# Designing a nanobody against a Mangrovibacterium four helix bundle protein

The target is a four helix bundle protein from Mangrovibacterium: MTTPDQINFRNEMKIRLRTFVLDLLKMTEQIPYSQESKTLKAQLIRSGSSVYANYRAACRARSRNEFFAKLSIVVEEADETEMWLDLLILSEISNNDQTKRLHNESLEILKIMATARKNSN

The starting nanobody, numbered sequentially along its chain: DVQLQESGGGSVQAGGSLTLSCTASGLDFFLYELGWYRQAPGKERELIATIEVFFFLKYKDSVQGRFIITRDNTGDNTKSTVTLQMNRLKPEDTAVYYCNTYNIMTDKETWGQGTRVTVSS

Predicted starting complex, target first:
Amino acid sequence: MTTPDQINFRNEMKIRLRTFVLDLLKMTEQIPYSQESKTLKAQLIRSGSSVYANYRAACRARSRNEFFAKLSIVVEEADETEMWLDLLILSEISNNDQTKRLHNESLEILKIMATARKNSN
Amino acid sequence: DVQLQESGGGSVQAGGSLTLSCTASGLDFFLYELGWYRQAPGKERELIATIEVFFFLKYKDSVQGRFIITRDNTGDNTKSTVTLQMNRLKPEDTAVYYCNTYNIMTDKETWGQGTRVTVSS
């Protein structure tokens, strides 16, 4: 991937994922403490951060096969992140508009990464 | 909703060149695949070229090497211009050419109004 459009796409996605992680931190900070909320917040932050970290690793891939393998990890972490956001909403631990927006964002991120993984194979 | 503005059609002699342009607005840069299709009289609409997620390119075999699809995004990535440079045109390239957008989240397609290309021998 050597064209300016490909480089711009990768850079814009890094920014989007960074913003997503920062927004997850802001949203989870507002959740009232409970045994359940503490666990869900920790898991969500771990998986969400891993999407960003592993995507950056995927961008450093030196072959199409390496990119596919790294992106598979991103897809797995994005899928888990969507699940934790879904659970926050369904459990009513955090079901406000901010949480629902982040859940929709996680669905979009998952679809983008899954589609890219498919196209890279 | 996505809005499309097509331009660039016309008549040329065989061996000539034309450039088709399509500006799409109201889209999310990461969620849309863009392309060109064509339909000759009495025939089915067929895929000519697409730009997929991560800028993977796909061409119909008969136009590979003659046609070049490019995409340029502007502003906050809500507007894209996709261009089809058509070189060494043949009479069999005569058709109405359609710009197409495909949303990977919803499977919704949006089609342009069509741009006539006539190639005379």

All structures and binding outcomes here are computer predictions, not measurements.

## Trial 1: L31P/I104Y

What happens with L31P in CDR1 and I104Y in CDR3?

The pair is predicted to be very damaging relative to the starting design. The binder's L31 originally rests against target E108 and I112, and its I104 against K111, I112 and T115. The variant has no reliable bound structure. Proline may distort its loop, or tyrosine may be too bulky for the helix surface. The starting design remains the current lead.

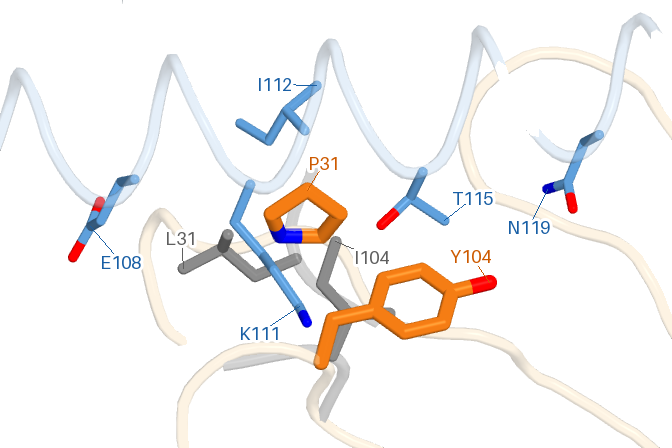
L31P/I104Y overlaid on the earlier pose near target E108, K111, I112 and T115, with old side chains gray, new ones orange and target residues blue. Throughout, dashed lines are the polar contacts of just the one model drawn; only those that persist from model to model count as bonds in the text.

## Trial 2: F30T

How does the CDR1 mutation F30T fare?

It scores below the current lead. The binder's F30 spreads its ring across target F9, E12, M13, R16 and I112, whereas the threonine variant cannot be placed with confidence. A small, polar side chain probably leaves much of this patch uncovered.

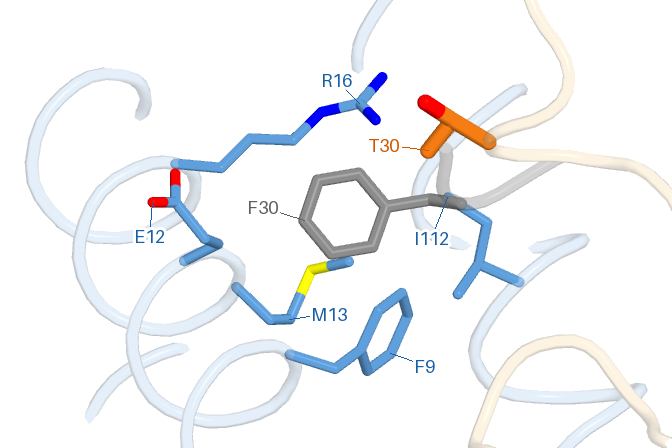
F30T beside target F9, E12, M13, R16 and I112.

## Trial 3: L31W/F54N/I104L

What comes of L31W/F54N/I104L, with a mutation in each CDR?

The calculation strongly disfavors it, and its binding mode is uncertain. The binder loses F54 from among target F9, Y55, F67 and A116, while both L31 and I104 change shape beside target I112. Any of these could be responsible.

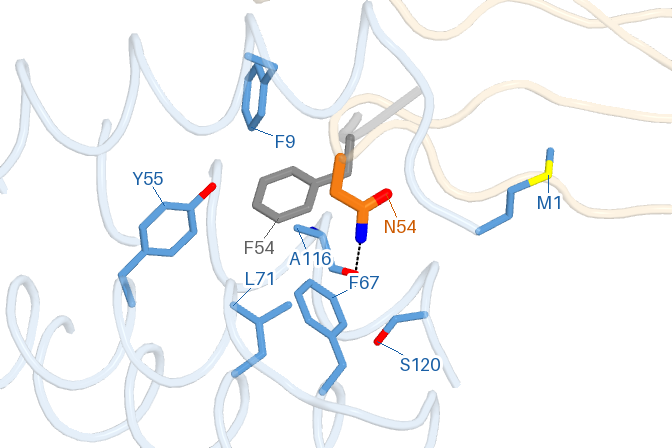
F54N with target F9, Y55, F67 and A116.

## Trial 4: F29M/E52H

Where does the design stand with F29M in CDR1 and E52H in CDR2?

It falls below the current lead in the scoring. Beforehand, the binder's F29 leans on target F9, and its E52 only grazes target N119. No dependable pose emerges afterward, so the effects of methionine and histidine cannot be separated.

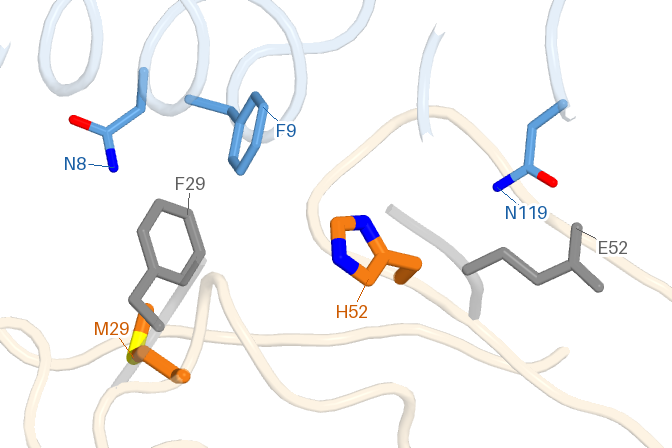
F29M/E52H overlaid on the earlier pose near target N8, F9 and N119.

## Trial 5: E52Q

What does E52Q do by itself?

This mutation is predicted to be highly advantageous. Where glutamate hardly reaches target N119, the binder's Q52 settles against it, and binder F29 gains contact with target E12. Glutamine keeps the length of glutamate without the charge, which may make it easier to bury beside a neutral amide. The E52Q variant becomes the current lead.

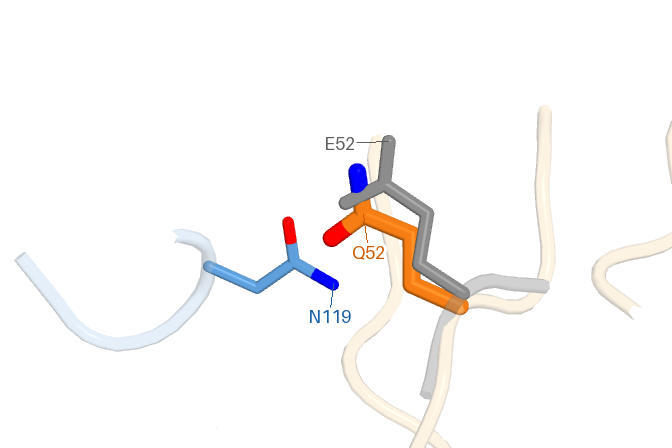
E52Q next to target N119.

## Trial 6: F30Y

What is the effect of adding a hydroxyl through F30Y?

The variant scores far below the current lead. The binder's Y30 still meets target F9, M13 and I112, and forms hydrogen bonds to E12 and the backbone of F9. However, it gives up phenylalanine's contact with target R16, and binder F29 lets go of E12. The hydroxyl may force the ring out of its preferred seat, at a cost the new bonds do not repay.

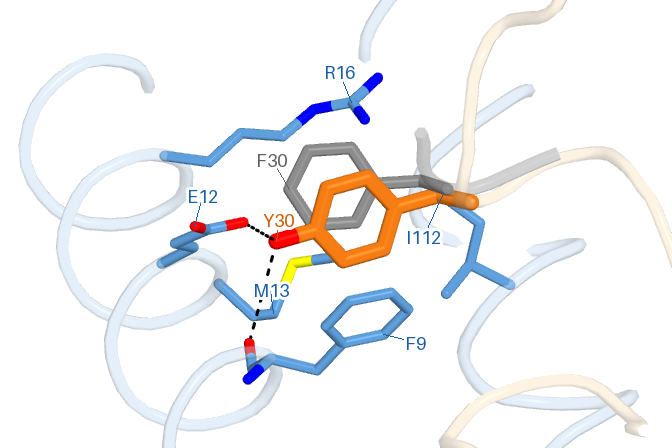
F30Y among target F9, E12, M13, R16 and I112.

## Trial 7: F30Y/L31M/F54Y

How does F30Y perform alongside L31M and F54Y?

The combination is heavily disfavored by the calculation. The binder's Y30 hydrogen-bonds to target E12 and touches F9, but loses M13, R16 and I112. Binder M31 keeps leucine's contact with I112, while F29 leaves both F9 and E12.

In CDR2, the current lead's F54 lies against target F9, R10, Y55, M113 and A116. Its replacement trades Y55 and M113 for Q6 and F67, with hydrogen bonds to Q6 and R10, and the backbone of binder V53 bonds to target N119. Since F30Y scores so poorly alone, it may be enough to explain the result.

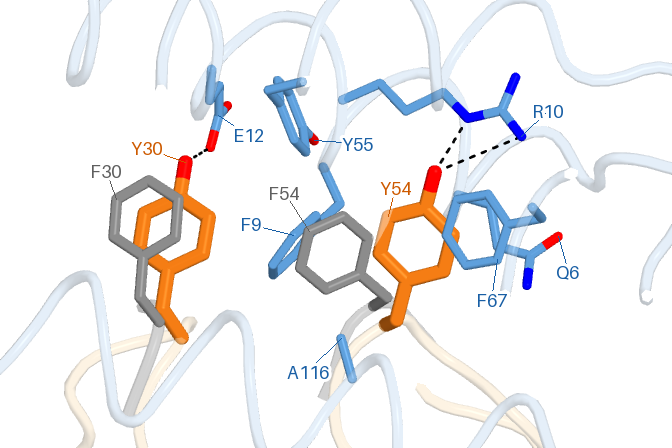
F30Y and F54Y with target Q6, F9, R10, E12 and Y55.

## Trial 8: F55S/F56P

What follows when F55S/F56P removes two neighboring rings from CDR2?

The predicted damage is large, and the complex no longer has a well-defined arrangement. In the current lead, binder F55 covers target D5, Q6 and F9, while F56 nestles among R64, F67, N119 and S120. Lost ring surface or proline's constraint on the loop could account for the drop.

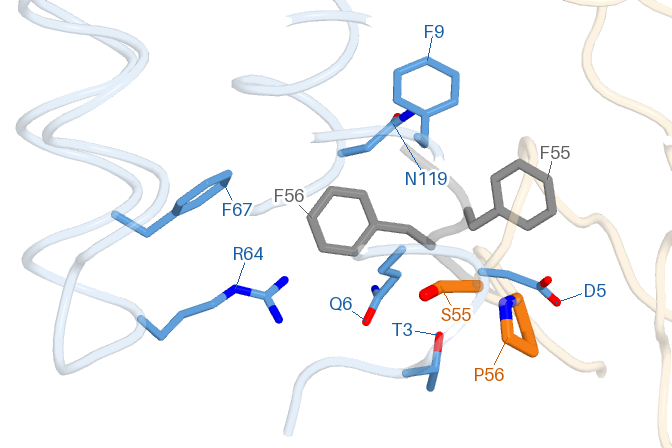
F55S/F56P overlaid on the earlier pose near target D5, Q6, F9, R64 and F67.

## Trial 9: F55Q

How does the calculation treat F55Q?

It disfavors the mutation. The binder's Q55 touches the same target residues as phenylalanine, namely D5, Q6 and F9, and binder F54 even picks up target I112. These contacts do not explain the decline.

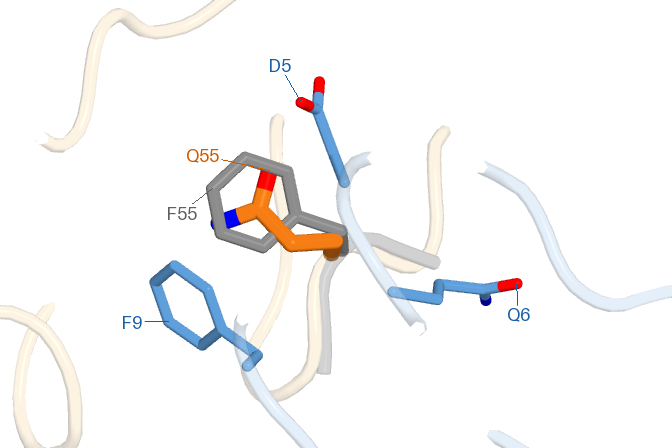
F55Q beside target D5, Q6 and F9.

## Trial 10: F54D/F55G

What results from putting aspartate and glycine into CDR2 with F54D/F55G?

The pair scores far above the current lead. The binder's D54 gives up the ring's contacts with target Y55, M113 and A116 but stays against F9, forms a salt bridge with R10 and hydrogen-bonds through its backbone to Q6. Binder G55 merely brushes target D5 and Q6.

Elsewhere, binder V53 gains contact with target F9 and a backbone hydrogen bond to N119, and framework R71 forms a salt bridge with target D5, although binder E33 loses its hydrogen bond to N119. Aspartate complements the positive R10, and glycine may give the loop room to settle, but neither is tested alone. Both mutations join E52Q in the current lead.

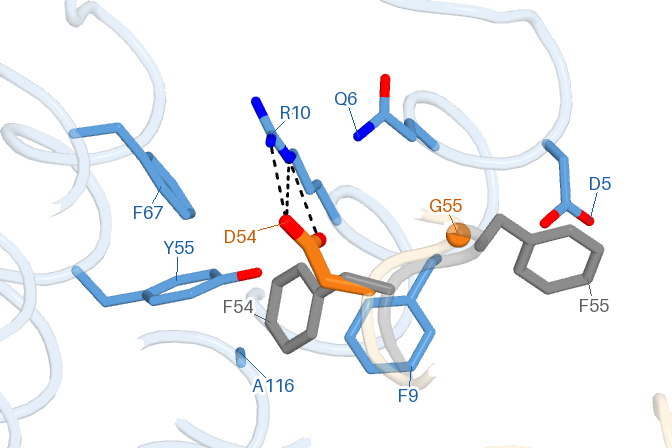
F54D/F55G with target D5, Q6, F9 and R10.

## Trial 11: E33G/F56N

What about E33G in CDR1 together with F56N in CDR2?

They are predicted to be severely damaging, leaving no trustworthy pose. The binder's E33 has only glancing contact with target T115 and N119, whereas F56 sits against R64, F67, N119 and S120. Losing the ring seems the likelier cause, though glycine could also loosen CDR1.

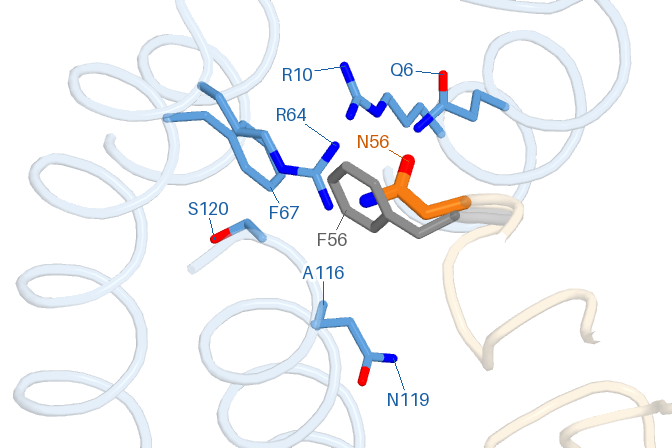
F56N overlaid on the earlier pose near target R64, F67, N119 and S120.

## Trial 12: D54G/G55Y/I104L

How does D54G/G55Y/I104L compare with the current lead?

It scores much lower, and its placement on the target is unresolved. The mutations remove the binder carboxylate that pairs with target R10, put a ring back near target D5 and Q6, and alter the branching of the side chain facing K111, I112 and T115. The lost salt bridge is a plausible contributor, but is not isolated.

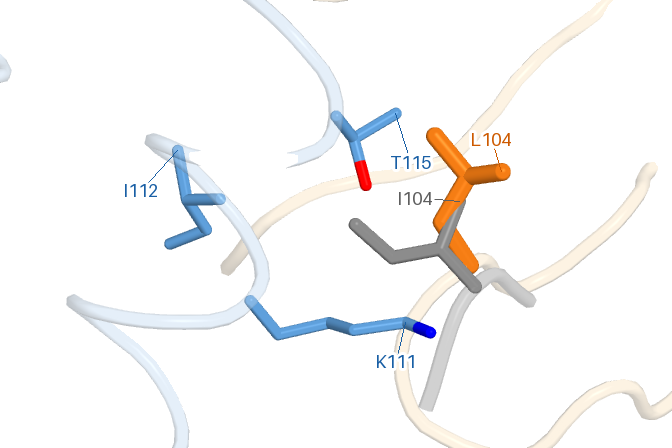
I104L overlaid on the earlier pose beside target K111, I112 and T115.

## Trial 13: E109H

What does the calculation make of E109H in CDR3?

The mutation is predicted to be tolerated, with essentially no change. Neither glutamate nor histidine at binder position 109 makes lasting contact with the target, which fits that result. Binder L31 regains contact with target E108, without evident benefit, and E109H is not carried forward.

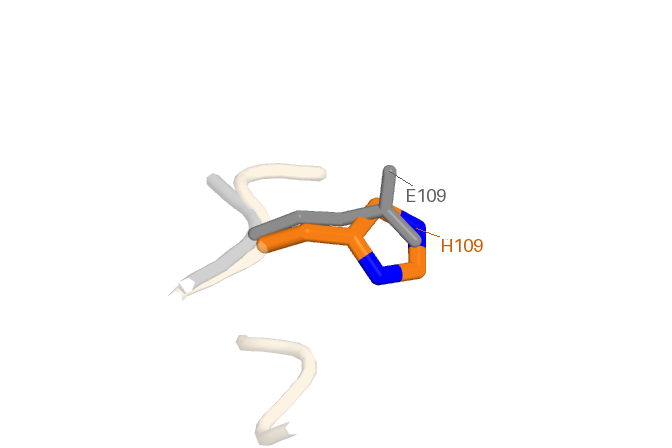
E109H, with no target residue close enough to be drawn.

## Trial 14: F30S/D54K

What happens when F30S is paired with the charge reversal D54K?

The calculation strongly disfavors the pair and finds no convincing bound arrangement. Serine lacks the ring with which binder F30 covers target F9, E12, M13, R16 and I112. Lysine puts a positive charge where binder D54 pairs with target R10, inviting repulsion. Either could be costly.

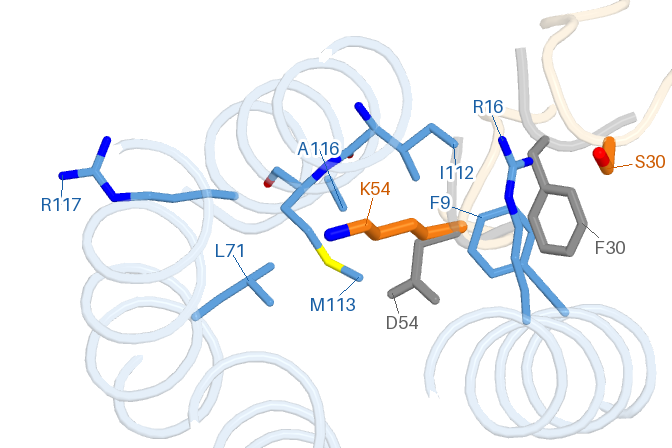
F30S/D54K overlaid on the earlier pose near target F9, R16, I112 and M113.

## Trial 15: F29L/Y32H/N103D

How do F29L and Y32H in CDR1 fare with N103D in CDR3?

Together they are predicted to be advantageous. The binder's L29 keeps phenylalanine's contacts with target F9 and E12, while positions 32 and 103 have no persistent target contact before or after.

Binder E33 recovers its hydrogen bond to target N119, binder R71 lies against target D5, and binder D28 is no longer close to the like-charged target E108. The gain may therefore come from small loop adjustments, and no single mutation can take the credit. All three enter the current lead.

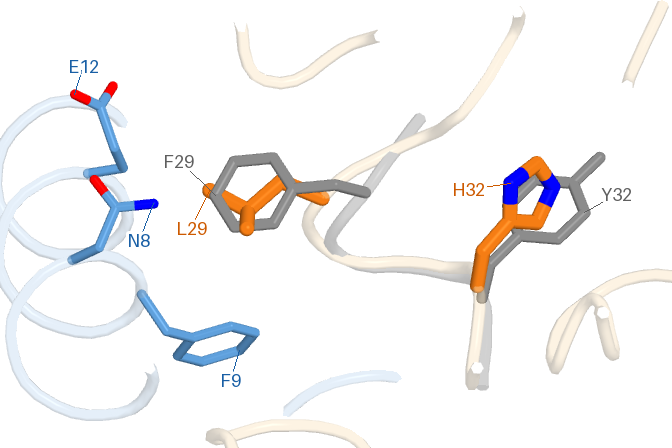
F29L and Y32H near target N8, F9 and E12.

## Trial 16: D54S/G55N/M105R

Where does D54S/G55N/M105R leave the design?

It scores far below the current lead, with no reliable pose. Serine cannot reproduce binder D54's salt bridge to target R10, and asparagine adds bulk where G55 skims target T3, D5 and Q6. In CDR3, arginine replaces a methionine resting on target E108 and K111, so it could meet repulsion as well as attraction. The individual effects remain unknown.

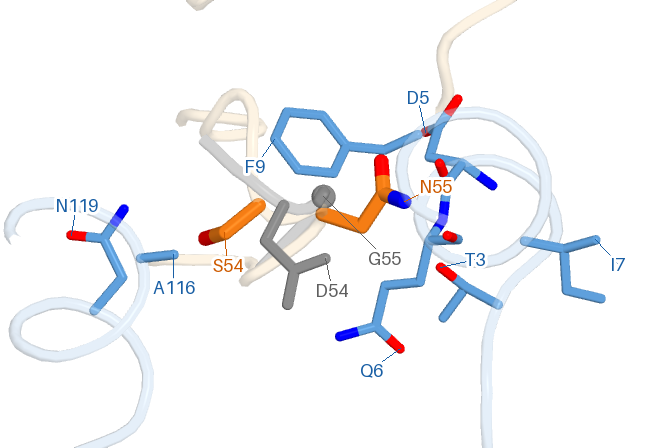
D54S/G55N overlaid on the earlier pose near target T3, D5, Q6 and F9.

## Trial 17: G55R/F56Y

What is the outcome of G55R/F56Y in CDR2?

The pair is predicted to be highly damaging, and the variant's position on the target is uncertain. Arginine may crowd the binder loop near target T3, D5 and Q6. Tyrosine keeps a ring at binder position 56, but its hydroxyl may fit poorly among target R64, F67, N119 and S120. The current lead stands.

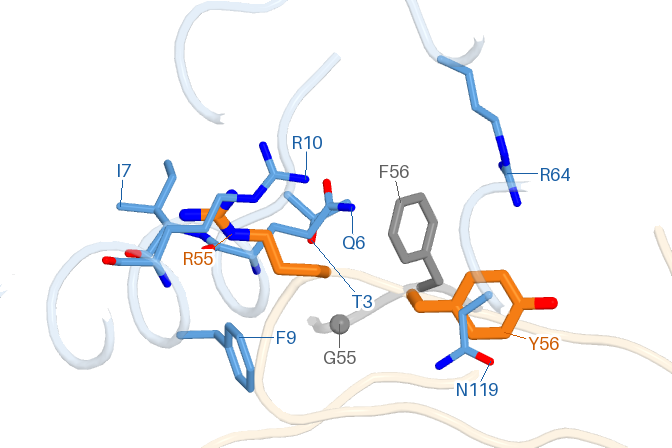
G55R/F56Y overlaid on the earlier pose near target T3, Q6, R10, R64 and N119.

## What the predictions favor for this target

The best design overall comes from trial 15. It carries F29L/Y32H/E52Q/F54D/F55G/N103D, scores far above the starting nanobody and has a confidently predicted interface.

Its sequence is: DVQLQESGGGSVQAGGSLTLSCTASGLDLFLHELGWYRQAPGKERELIATIQVDGFLKYKDSVQGRFIITRDNTGDNTKSTVTLQMNRLKPEDTAVYYCNTYDIMTDKETWGQGTRVTVSS

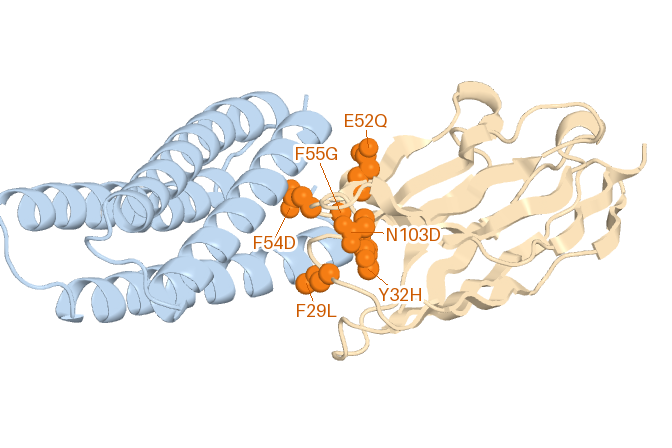
The whole final complex, with the target pale blue, the binder pale orange and side chains that differ from the start as orange spheres.

The predictions favor phenylalanine at binder position 30, covering target F9, E12, M13, R16 and I112. Both threonine and tyrosine score lower on their own. Binder F56 covers another patch around target R64 and F67, and the aliphatic L31, I104 and M105 line the helix from target E108 to T115. Keeping these looks prudent, although their replacements are only tested in combinations. Leucine suffices at binder position 29, beside target F9 and E12.

The favored polar contacts center on target N119 and R10. Neutral glutamine is preferred to glutamate at binder position 52, and in the final model it hydrogen-bonds to N119, as do binder E33 and the V53 backbone. The acidic D54 pairs with R10, accompanied by the small, flexible G55. From outside the CDRs, binder R71 touches target D5 and binder N77 hydrogen-bonds to target N8.

The calculations argue against shrinking F30 or adding a hydroxyl to it and, less directly, against replacing F56 or disturbing the D54/G55 pair. Extra hydrogen bonds alone are a poor guide, since they can accompany weaker predicted binding when nonpolar contacts are lost.